The target is the crossover junction endodeoxyribonuclease RuvC from an SAR202 cluster bacterium, shown here in a stretch that may be one domain of the protein.

Target sequence: MTQRVLGIDPGTLHLGYGLLEVDNWEGRYVTAGVLNAKKSLSLGERLHVIHAELLQLVESLHPDVIAVEEPFVPVQGAARGGPKANVRSAIAVGQAQAVALIAAAHYSLPVFRYAPSQVKSAVSGYGQSNKDQVATMVGLLLGLANPPEPADASDALAVALCYVQQERLKSLTGT

Starting binder, 65 residues: DDFIITLQHNLPVDKNAKLGVKILKFFYKRSKSKKTKKRIKELIKKLKKAKKKGKKYFKFTLEID

Co-folded model of the target and the binder:
Amino acid sequence: MTQRVLGIDPGTLHLGYGLLEVDNWEGRYVTAGVLNAKKSLSLGERLHVIHAELLQLVESLHPDVIAVEEPFVPVQGAARGGPKANVRSAIAVGQAQAVALIAAAHYSLPVFRYAPSQVKSAVSGYGQSNKDQVATMVGLLLGLANPPEPADASDALAVALCYVQQERLKSLTGT
Amino acid sequence: DDFIITLQHNLPVDKNAKLGVKILKFFYKRSKSKKTKKRIKELIKKLKKAKKKGKKYFKFTLEID
């Protein structure tokens, strides 16, 4: 009945991870952190080292499930910053997400993907204002004395919490 | 300065100290760098001290070359 969920906040410079133990559809904080690739490395080098260290982390953390945030691609009303900026951002996140998918496949782990709006709703949909930080809400939901740091670690825990919320919803509708 | 990636980790010591030691030992065994191995040994000692002092959390940064 206890399940270990590793949430991933993908990035080519900073990849956040957060591990929850899930029991009765409630998540308990286990650990979290961030992999920071050296900025002077090329994109390919950054993806390579992040992948290598993520494999080490997955093996050591023993997750049962990996939850990953998807890239956001605006469908309508592209920002005034231009469609090229949106595409580059989505491509970078997608490249980092692929690293997480490959790592999960290496260990034959199931992967669940969530849109950023789903992740944000999971942590702020409990009646919180638009101005609440993800780290603050993650800390409250997990009963932590302080918000998890760095911010990428809290973002990854939010992805894991999104998994927990979605699985709980499935259990309520699957009677 | 000569690392290619760092791992920043936030560990709840009061409940998961054994996991923290396991993670650090795992990186120790896989590391090919004497510098990284020495750093990991230092982190394991600090983690055990943090547990003895009753600290709730242990944060560390591991530089990997």
């Amino acid at each position: 009945m206890t399940q270990r969920v590793l949430g991933i906040d993908p990035g080519t410079l900073h990849l956040g991870y957060g591990l929850l133990e899930v029991d009765n559809w409630e998540g308990r904080y286990v650990t979290a952190g961030v992999l920071n690739a050296k900025k002077s490395l090329s994109l390919g080098e950054r993806l390579h080292v992040i992948h290598a260290e993520l494999l080490q982390l997955v093996e050591s953390l023993h997750p049962d499930v990996i939850a990953v945030e998807e890239p956001f691609v605006p469908v309508q009303g592209a920002a005034r910053g231009g469609p090229k900026a949106n595409v580059r951002s989505a491509i970078a996140v997608g490249q980092a997400q692929a690293v997480a998918l490959i790592a999960a496949a290496h260990y034959s782990l199931p992967v669940f993907r969530y849109a950023p709006s789903q992740v944000k709703s999971a942590v702020s949909g409990y009646g919180q204002s638009n101005k609440d930080q993800v780290a603050t809400m993650v800390g409250l939901l997990l009963g932590l004395a302080n918000p998890p740091e760095p911010a990428d670690a809290s973002d990854a825990l939010a992805v894991a919490l999104c998994y927990v919320q979605q699985e709980r919803l499935k259990s309520l509708t699957g009677t | 300065d000569d690392f290619i990636i760092t791992l920043q980790h936030n560990l709840p010591v009061d409940k998961n100290a054994k996991l923290g030691v396991k993670i650090l030992k795992f990186f120790y065994k896989r590391s090919k760098s004497k510098k990284t191995k020495k750093r990991i040994k230092e982190l394991i000692k600090k983690l055990k001290k943090a547990k003895k002092k009753g600290k709730k959390y242990f944060k560390f940064t591991l530089e990997i070359d």

Nothing here has been tested in the laboratory: the structures and every effect on binding are computed by a model.

### Round 1: D1Q and F27L

Each round is judged against the current lead, which at this point is the starting binder. Two substitutions come together. D1, in the loop at the binder's start, makes only slight contact with the target's K38. F27, on the binder's first helix, lies against Q56 and L57 on a target helix. D1Q removes a negative charge, and F27L swaps an aromatic ring for a smaller, branched side chain.

The pair is predicted to bind far worse, so the lead stays. The model does not settle on a placement for the variant, and its new contacts cannot be read. Leucine is still oily but lacks the ring's broad flat face, which may matter beside Q56 and L57; the share owed to D1Q is unknown.

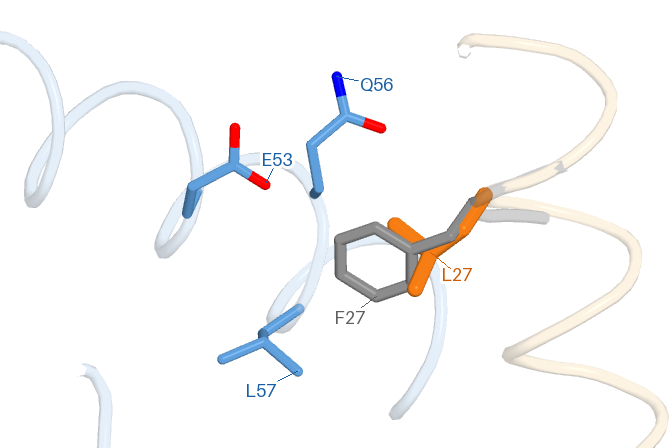
Close-up of F27L laid onto the earlier design's pose, with the old side chain in gray, the new one in orange and target residues E53, Q56 and L57 in blue. In every panel, a dashed line is a polar contact in that particular model; the description keeps to bonds found in a majority of the models.

### Round 2: I5H

I5 sits on the binder's first strand, its side chain against the target's L35, A37, V49, I50 and E53. Four of those five are nonpolar. I5H puts a polar, ring-shaped side chain in their midst.

The substitution ranks lower in silico, and the lead is kept. No reliable position emerges for H5, so the cause is a guess: histidine's polar ring probably pays a cost for sitting among oily neighbors.

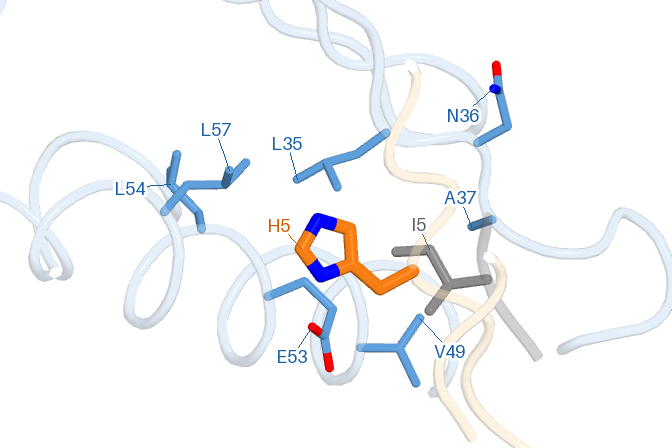
Close-up of I5H laid onto the earlier design's pose, near target residues L35, A37, V49 and E53.

### Round 3: L19Q and F26Y

Both substitutions are on the binder's first helix. L19 only grazes the target's R4 and V30, while F26 rests on Q56, E59 and S60. L19Q trades an oily side chain for a polar one of similar length. F26Y keeps the aromatic ring and adds a hydroxyl group.

Together they are predicted to destabilize the complex, and neither is carried forward. The modelled interface is too uncertain to show what Q19 and Y26 touch. The loss of oily character at position 19 is one plausible cause, but the two changes are not separated.

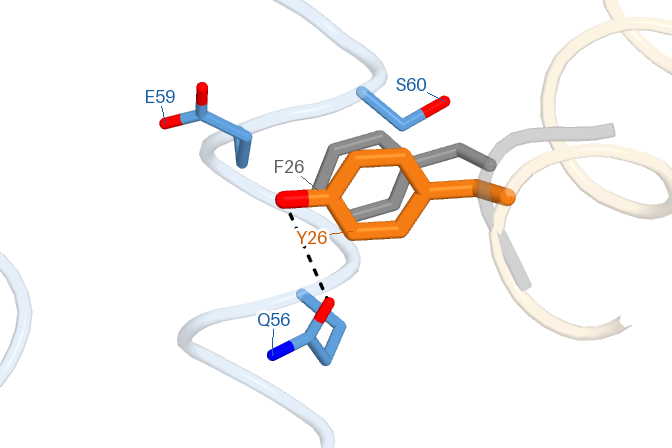
Close-up of F26Y, with target residues Q56, E59 and S60.

### Round 4: I5V and I64V

This round trims two isoleucines by one carbon each. I5, on the first strand, meets L35, A37, V49, I50 and E53 of the target. I64, on the binder's second strand, meets E53 alone.

The double variant underperforms the current lead in silico, which therefore stands. Its contacts cannot be read with any trust. Valine remains oily, so polarity is not the issue; lost contact area at one or both sites may be.

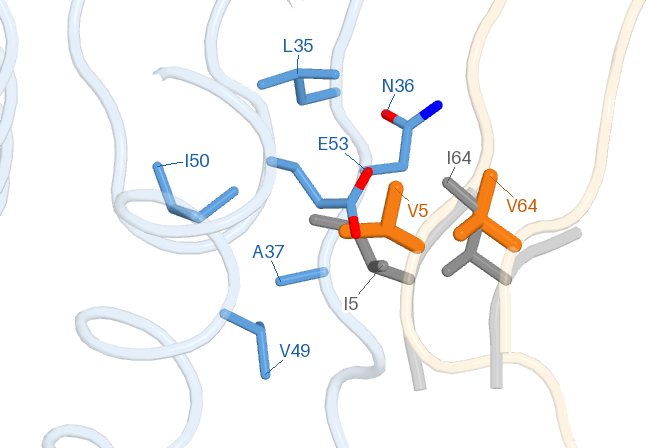
Close-up of I5V and I64V, with target residues L35, A37, V49, I50 and E53.

### Round 5: L19I

L19 returns, this time alone. It touches the target's R4 and V30 only lightly. L19I keeps the same atoms and the same oily character, and merely moves the branch point closer to the backbone.

The substitution ranks far lower, a large predicted loss for so small a change, and L19 remains. The variant's pose is not dependable, and L19's light contacts do not explain the size of the drop. The side chain's shape may matter here in a way those contacts fail to show.

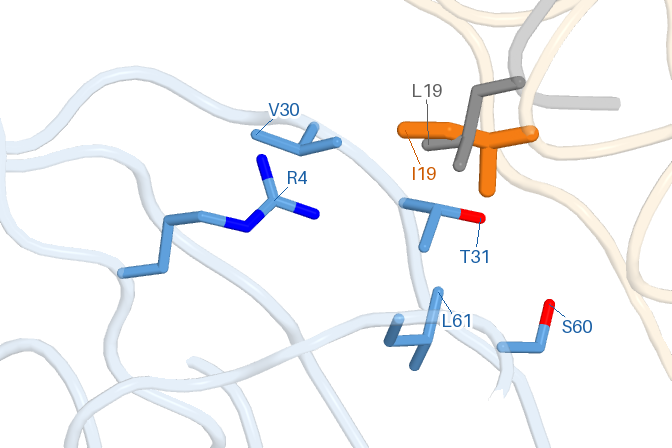
Close-up of L19I, with target residues R4, V30, T31, S60 and L61.

### Round 6: Q8N

Q8 lies on the first strand. Its backbone pairs with the backbone of the target's V34, and the residue also hydrogen-bonds to N36. Q8N keeps the amide group but shortens the arm that carries it.

The complex is predicted to be far less stable, and Q8 is retained. Where N8 ends up is not clear from the model. Since the chemical group is unchanged, the likeliest culprit is length: the shorter side chain may not reach N36.

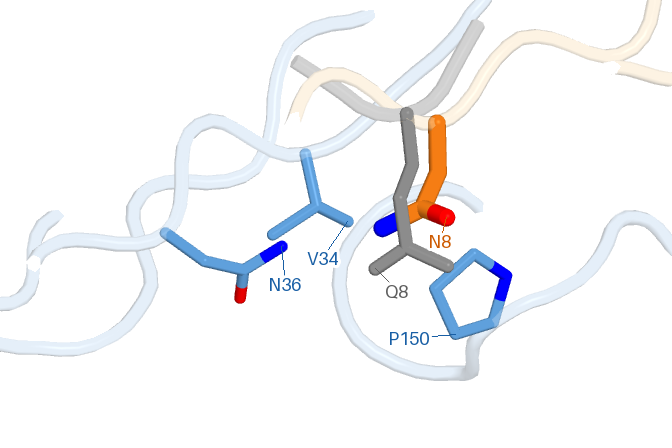
Close-up of Q8N, with target residues V34, N36 and P150.

### Round 7: F3V and L11V

Two oily residues shrink at once. F3, in the loop before the first strand, has slight contact with the target's K38. L11, near the strand's end, has slight contact with T31.

The pair ranks far worse than the lead and is dropped. No trustworthy contacts can be given for V3 or V11. The old contacts are too weak to account for so large a predicted loss, and the result does not say which substitution matters more.

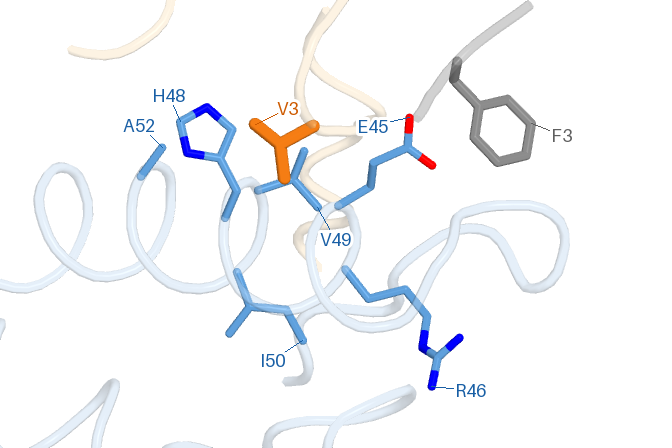
Close-up of F3V laid onto the earlier design's pose, near target residues E45, R46, H48, V49, I50 and A52.

### Round 8: N16R and F26K

Both changes bring positive charge to the first helix. The side chain of N16 hydrogen-bonds to the backbone of the target's V30. F26 rests on Q56, E59 and S60, where a lysine could in principle meet the negative charge of E59.

The double variant is predicted to bind far worse, and the lead is unchanged. The model gives no firm view of either new side chain. Any attraction to E59 evidently does not make up for what is lost, perhaps the aromatic surface at 26, perhaps the bond made by N16.

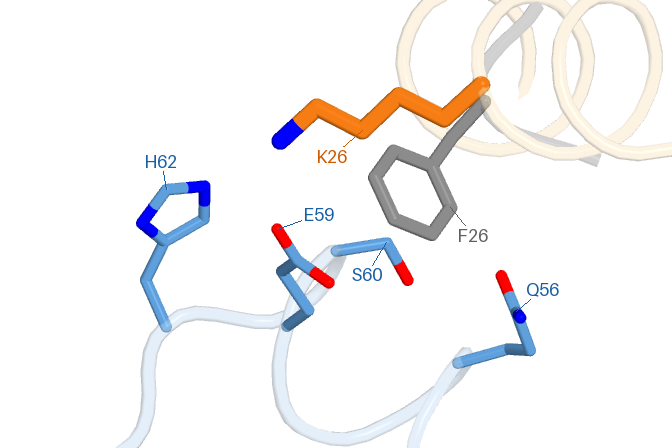
Close-up of F26K laid onto the earlier design's pose, near target residues Q56, E59, S60 and H62.

### Round 9: I5Y and Q8N

Here Q8N is paired with a new choice at position 5. I5 sits against L35, A37, V49, I50 and E53 of the target; Q8 bonds to V34 through its backbone and also to N36. I5Y introduces a much larger aromatic side chain with a hydroxyl group.

The combination falls far below the lead in the predicted ranking, and both original residues stay. The new contacts are unresolved. Q8N alone already carried a large predicted penalty, so this round says little about tyrosine, though its bulk may fit poorly.

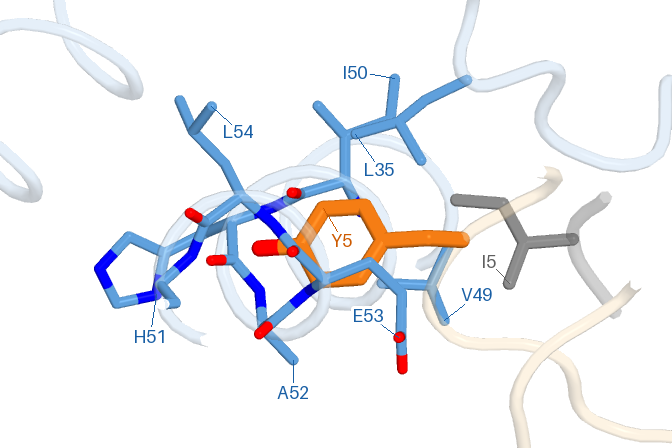
Close-up of I5Y laid onto the earlier design's pose, near target residues L35, V49, I50 and E53.

### Round 10: Q8W and F27L

Q8W replaces the amide that serves N36 with a large, mostly oily ring system. F27L again removes the aromatic ring that lies on Q56 and L57.

The pair is predicted to destabilize the complex severely, and the lead holds. Neither W8 nor L27 can be placed with assurance. Tryptophan has no amide with which to replace glutamine's bond to N36, which may contribute, but F27L was also part of an earlier large loss and the two effects cannot be divided.

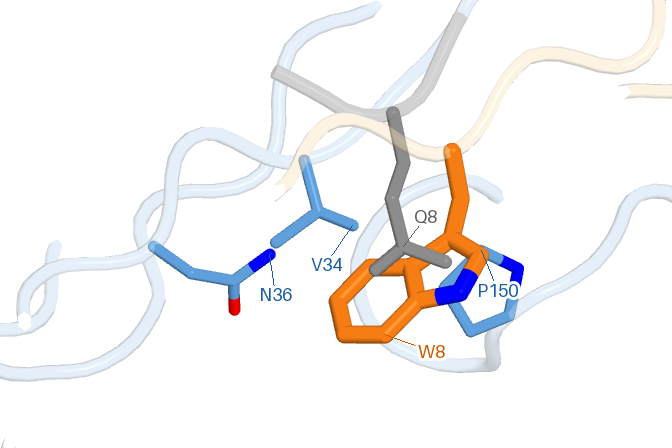
Close-up of Q8W, with target residues V34, N36 and P150.

### Round 11: I5A and R30H

I5A cuts the side chain that meets L35, A37, V49, I50 and E53 down to a single methyl group. R30, on the first helix, lies on the target's Q56, hydrogen-bonds to it, and forms a salt bridge with E59. R30H gives up the long, charged arm for a shorter ring.

The double variant outperforms the lead in silico by a wide margin and becomes the current lead. A5 keeps only light contact with L35, N36, A37, K38 and V49, while H30 still lies on Q56 but no longer pairs with E59. Fewer contacts do not explain a gain. Alanine may relieve crowding at the strand, yet the valine pair did not help, and R30H may deserve the credit instead.

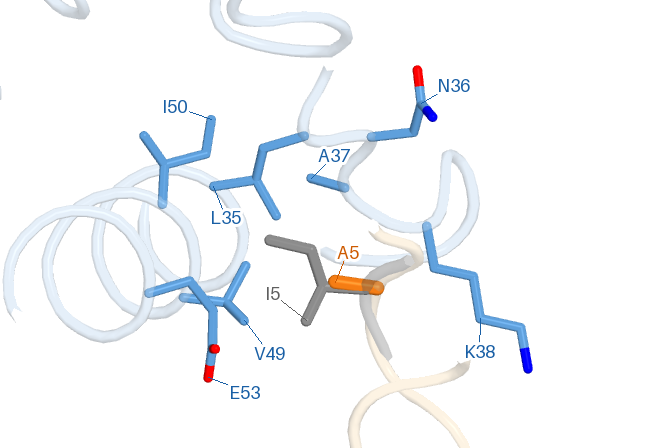
Close-up of I5A, with target residues L35, N36, A37, K38, V49, I50 and E53.

### Round 12: F27D

Against the new lead, F27D is tried alone. F27 still lies on Q56 and L57 of the target; aspartate is small and negatively charged.

The substitution is predicted to bind far worse, and F27 stays. D27 has no steady contact with the target. Elsewhere, H9 loses its hydrogen bond to T31 and its packing there, and N16 loses its bond to the backbone of V30. A charged group is a poor substitute for an oily ring beside L57, which probably underlies the loss.

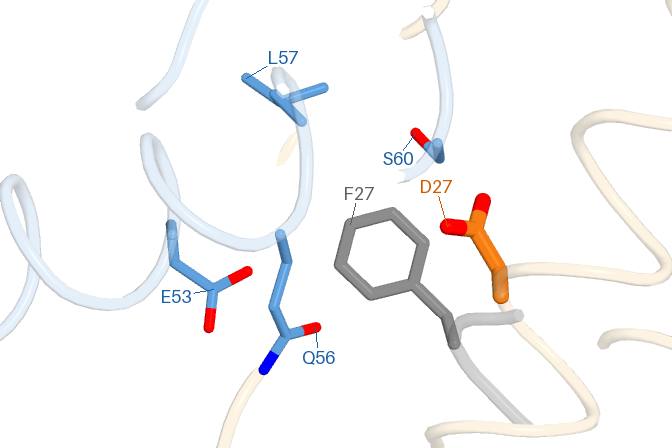
Close-up of F27D, with target residues E53, Q56, L57 and S60.

### Round 13: L7V

L7, on the first strand, fits among the target's Y17, L35 and L57. L7V keeps the oily character but shortens the side chain.

The variant ranks far lower, so L7 is kept. V7 holds on to L35 but loses Y17 and L57. The backbone of Q8 gains a hydrogen bond to Y17, while Q8's contact with P150 disappears. Valine is probably too small to fill the space among all three neighbors.

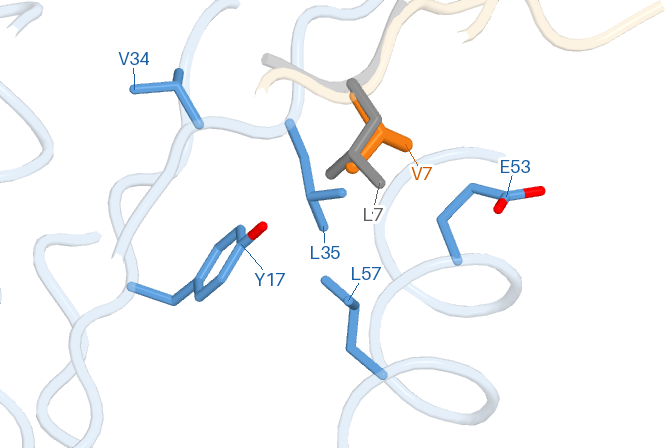
Close-up of L7V, with target residues Y17, V34, L35, E53 and L57.

### Round 14: N10R and L19F

N10, on the first strand, works through its backbone, which hydrogen-bonds to Y29 and T31 and pairs with the backbone of A32. L19 lightly touches R4, V30 and S60. N10R adds a long positive charge, and L19F a bulky ring.

Together they are predicted to bind far worse, and the lead survives. The variant's interface is not modelled reliably. Either the charge at 10 or the bulk at 19 could be responsible, and nothing here separates them.

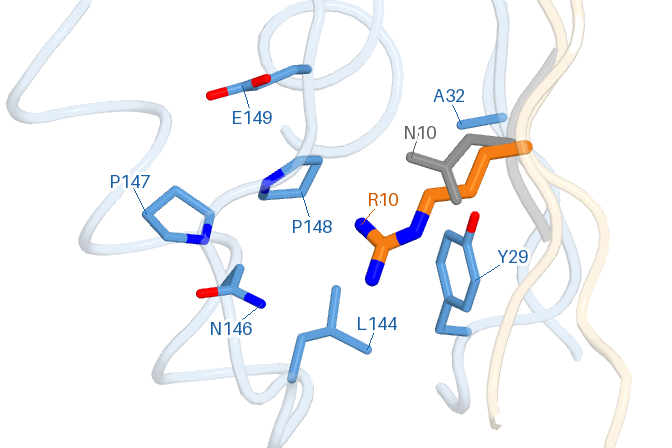
Close-up of N10R, with target residues Y29, A32, L144, P148 and E149.

### Round 15: N10H

The same strand position is now changed alone. The backbone of N10 bonds to Y29, T31 and A32 of the target, while its side chain has no listed role. N10H supplies a ring that is both polar and aromatic.

This substitution ranks far better and is carried forward as the new lead. Every backbone bond survives, and H10 adds a hydrogen bond to Y29 and packing against Y29 and P148. An aromatic ring suits tyrosine and proline surfaces, which likely explains much of the predicted gain.

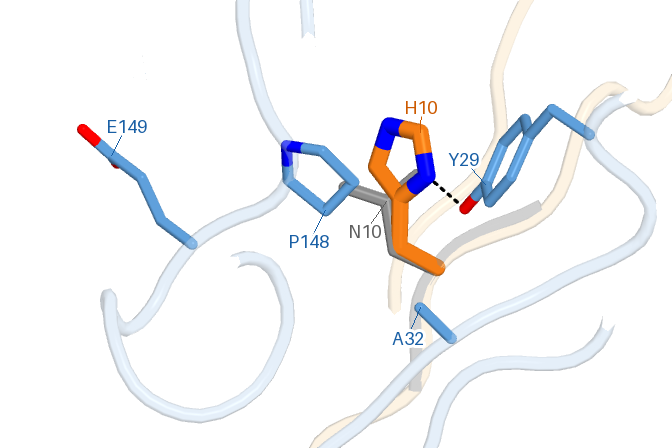
Close-up of N10H, with target residues Y29, A32, P148 and E149.

### Round 16: Q8T and H30R

Q8 bonds to V34 through its backbone, hydrogen-bonds to N36 and rests on P150. H30 lies on Q56. Q8T installs a short side chain with a hydroxyl group, and H30R restores the original arginine.

The pair is predicted to bind worse, and the lead stays. T8 keeps the V34 pairing and gains a backbone bond to Y17, but loses N36 and P150. R30 regains its salt bridge with E59 but leaves Q56. Among other shifts, F27 loses L57 and L19 loses L61. Threonine may be too short for N36, though H30R could share the blame.

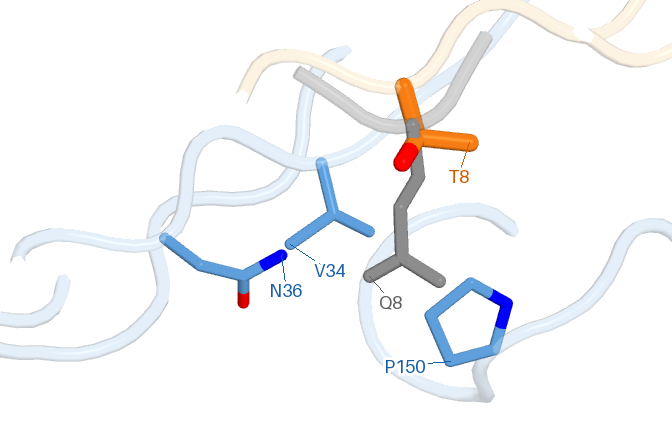
Close-up of Q8T, with target residues V34, N36 and P150.

### Round 17: I4K

I4, on the first strand, pairs with the backbone of K38 and sets its side chain against V49. I4K exchanges that oily side chain for a long, positively charged one.

The substitution is predicted to weaken binding, and I4 is retained. The backbone pairing persists, but K4 moves from V49 to L41. A5 picks up contact with V49, and L7 loses L57. A charged side chain is probably a poorer partner for V49 than isoleucine.

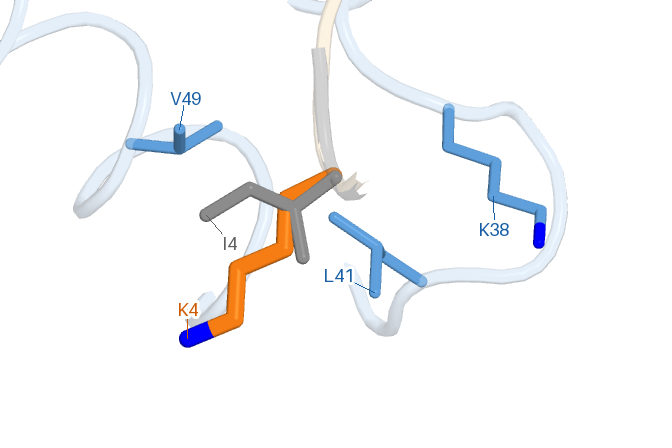
Close-up of I4K, with target residues K38, L41 and V49.

### The design that stands

The best design overall is the lead from round 15, which carries I5A, R30H and N10H and is predicted to bind far better than the starting binder.

Final binder sequence: DDFIATLQHHLPVDKNAKLGVKILKFFYKHSKSKKTKKRIKELIKKLKKAKKKGKKYFKFTLEID

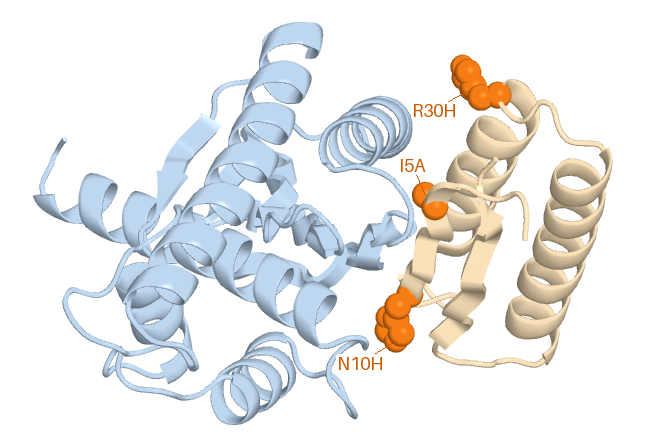
The whole final complex, with the target in pale blue, the binder in pale orange and the side chains that differ from the start as orange spheres.

### What this target wants from a binder

The predictions favor a binder strand that pairs with the target's strand from Y29 to K38, backed by a helix that lies on Q56, L57 and their neighbors.

On the strand, position 4 favors an oily side chain against V49, and lysine does worse. Position 7 favors leucine, as valine is too short to keep Y17 and L57. Position 8 favors glutamine: asparagine alone fares far worse, and threonine and tryptophan fail in company. Position 10 favors histidine, which meets Y29 and P148; arginine fails there, but only alongside L19F. At position 5, alanine belongs to a winning pair, though its own share is unproven.

On the helix, position 27 favors phenylalanine. Aspartate alone is strongly disfavored, and leucine appears only in losing pairs. Position 19 favors leucine, even over isoleucine, for reasons the contacts do not reveal. Phenylalanine at 26 looks worth keeping, but its replacements were never tried alone. At position 30, histidine sits in the best design without the salt bridge to E59, so that bridge does not appear essential.

The things to avoid are charge in the oily patches around V49 and L57, and shortened side chains at positions 7 and 8.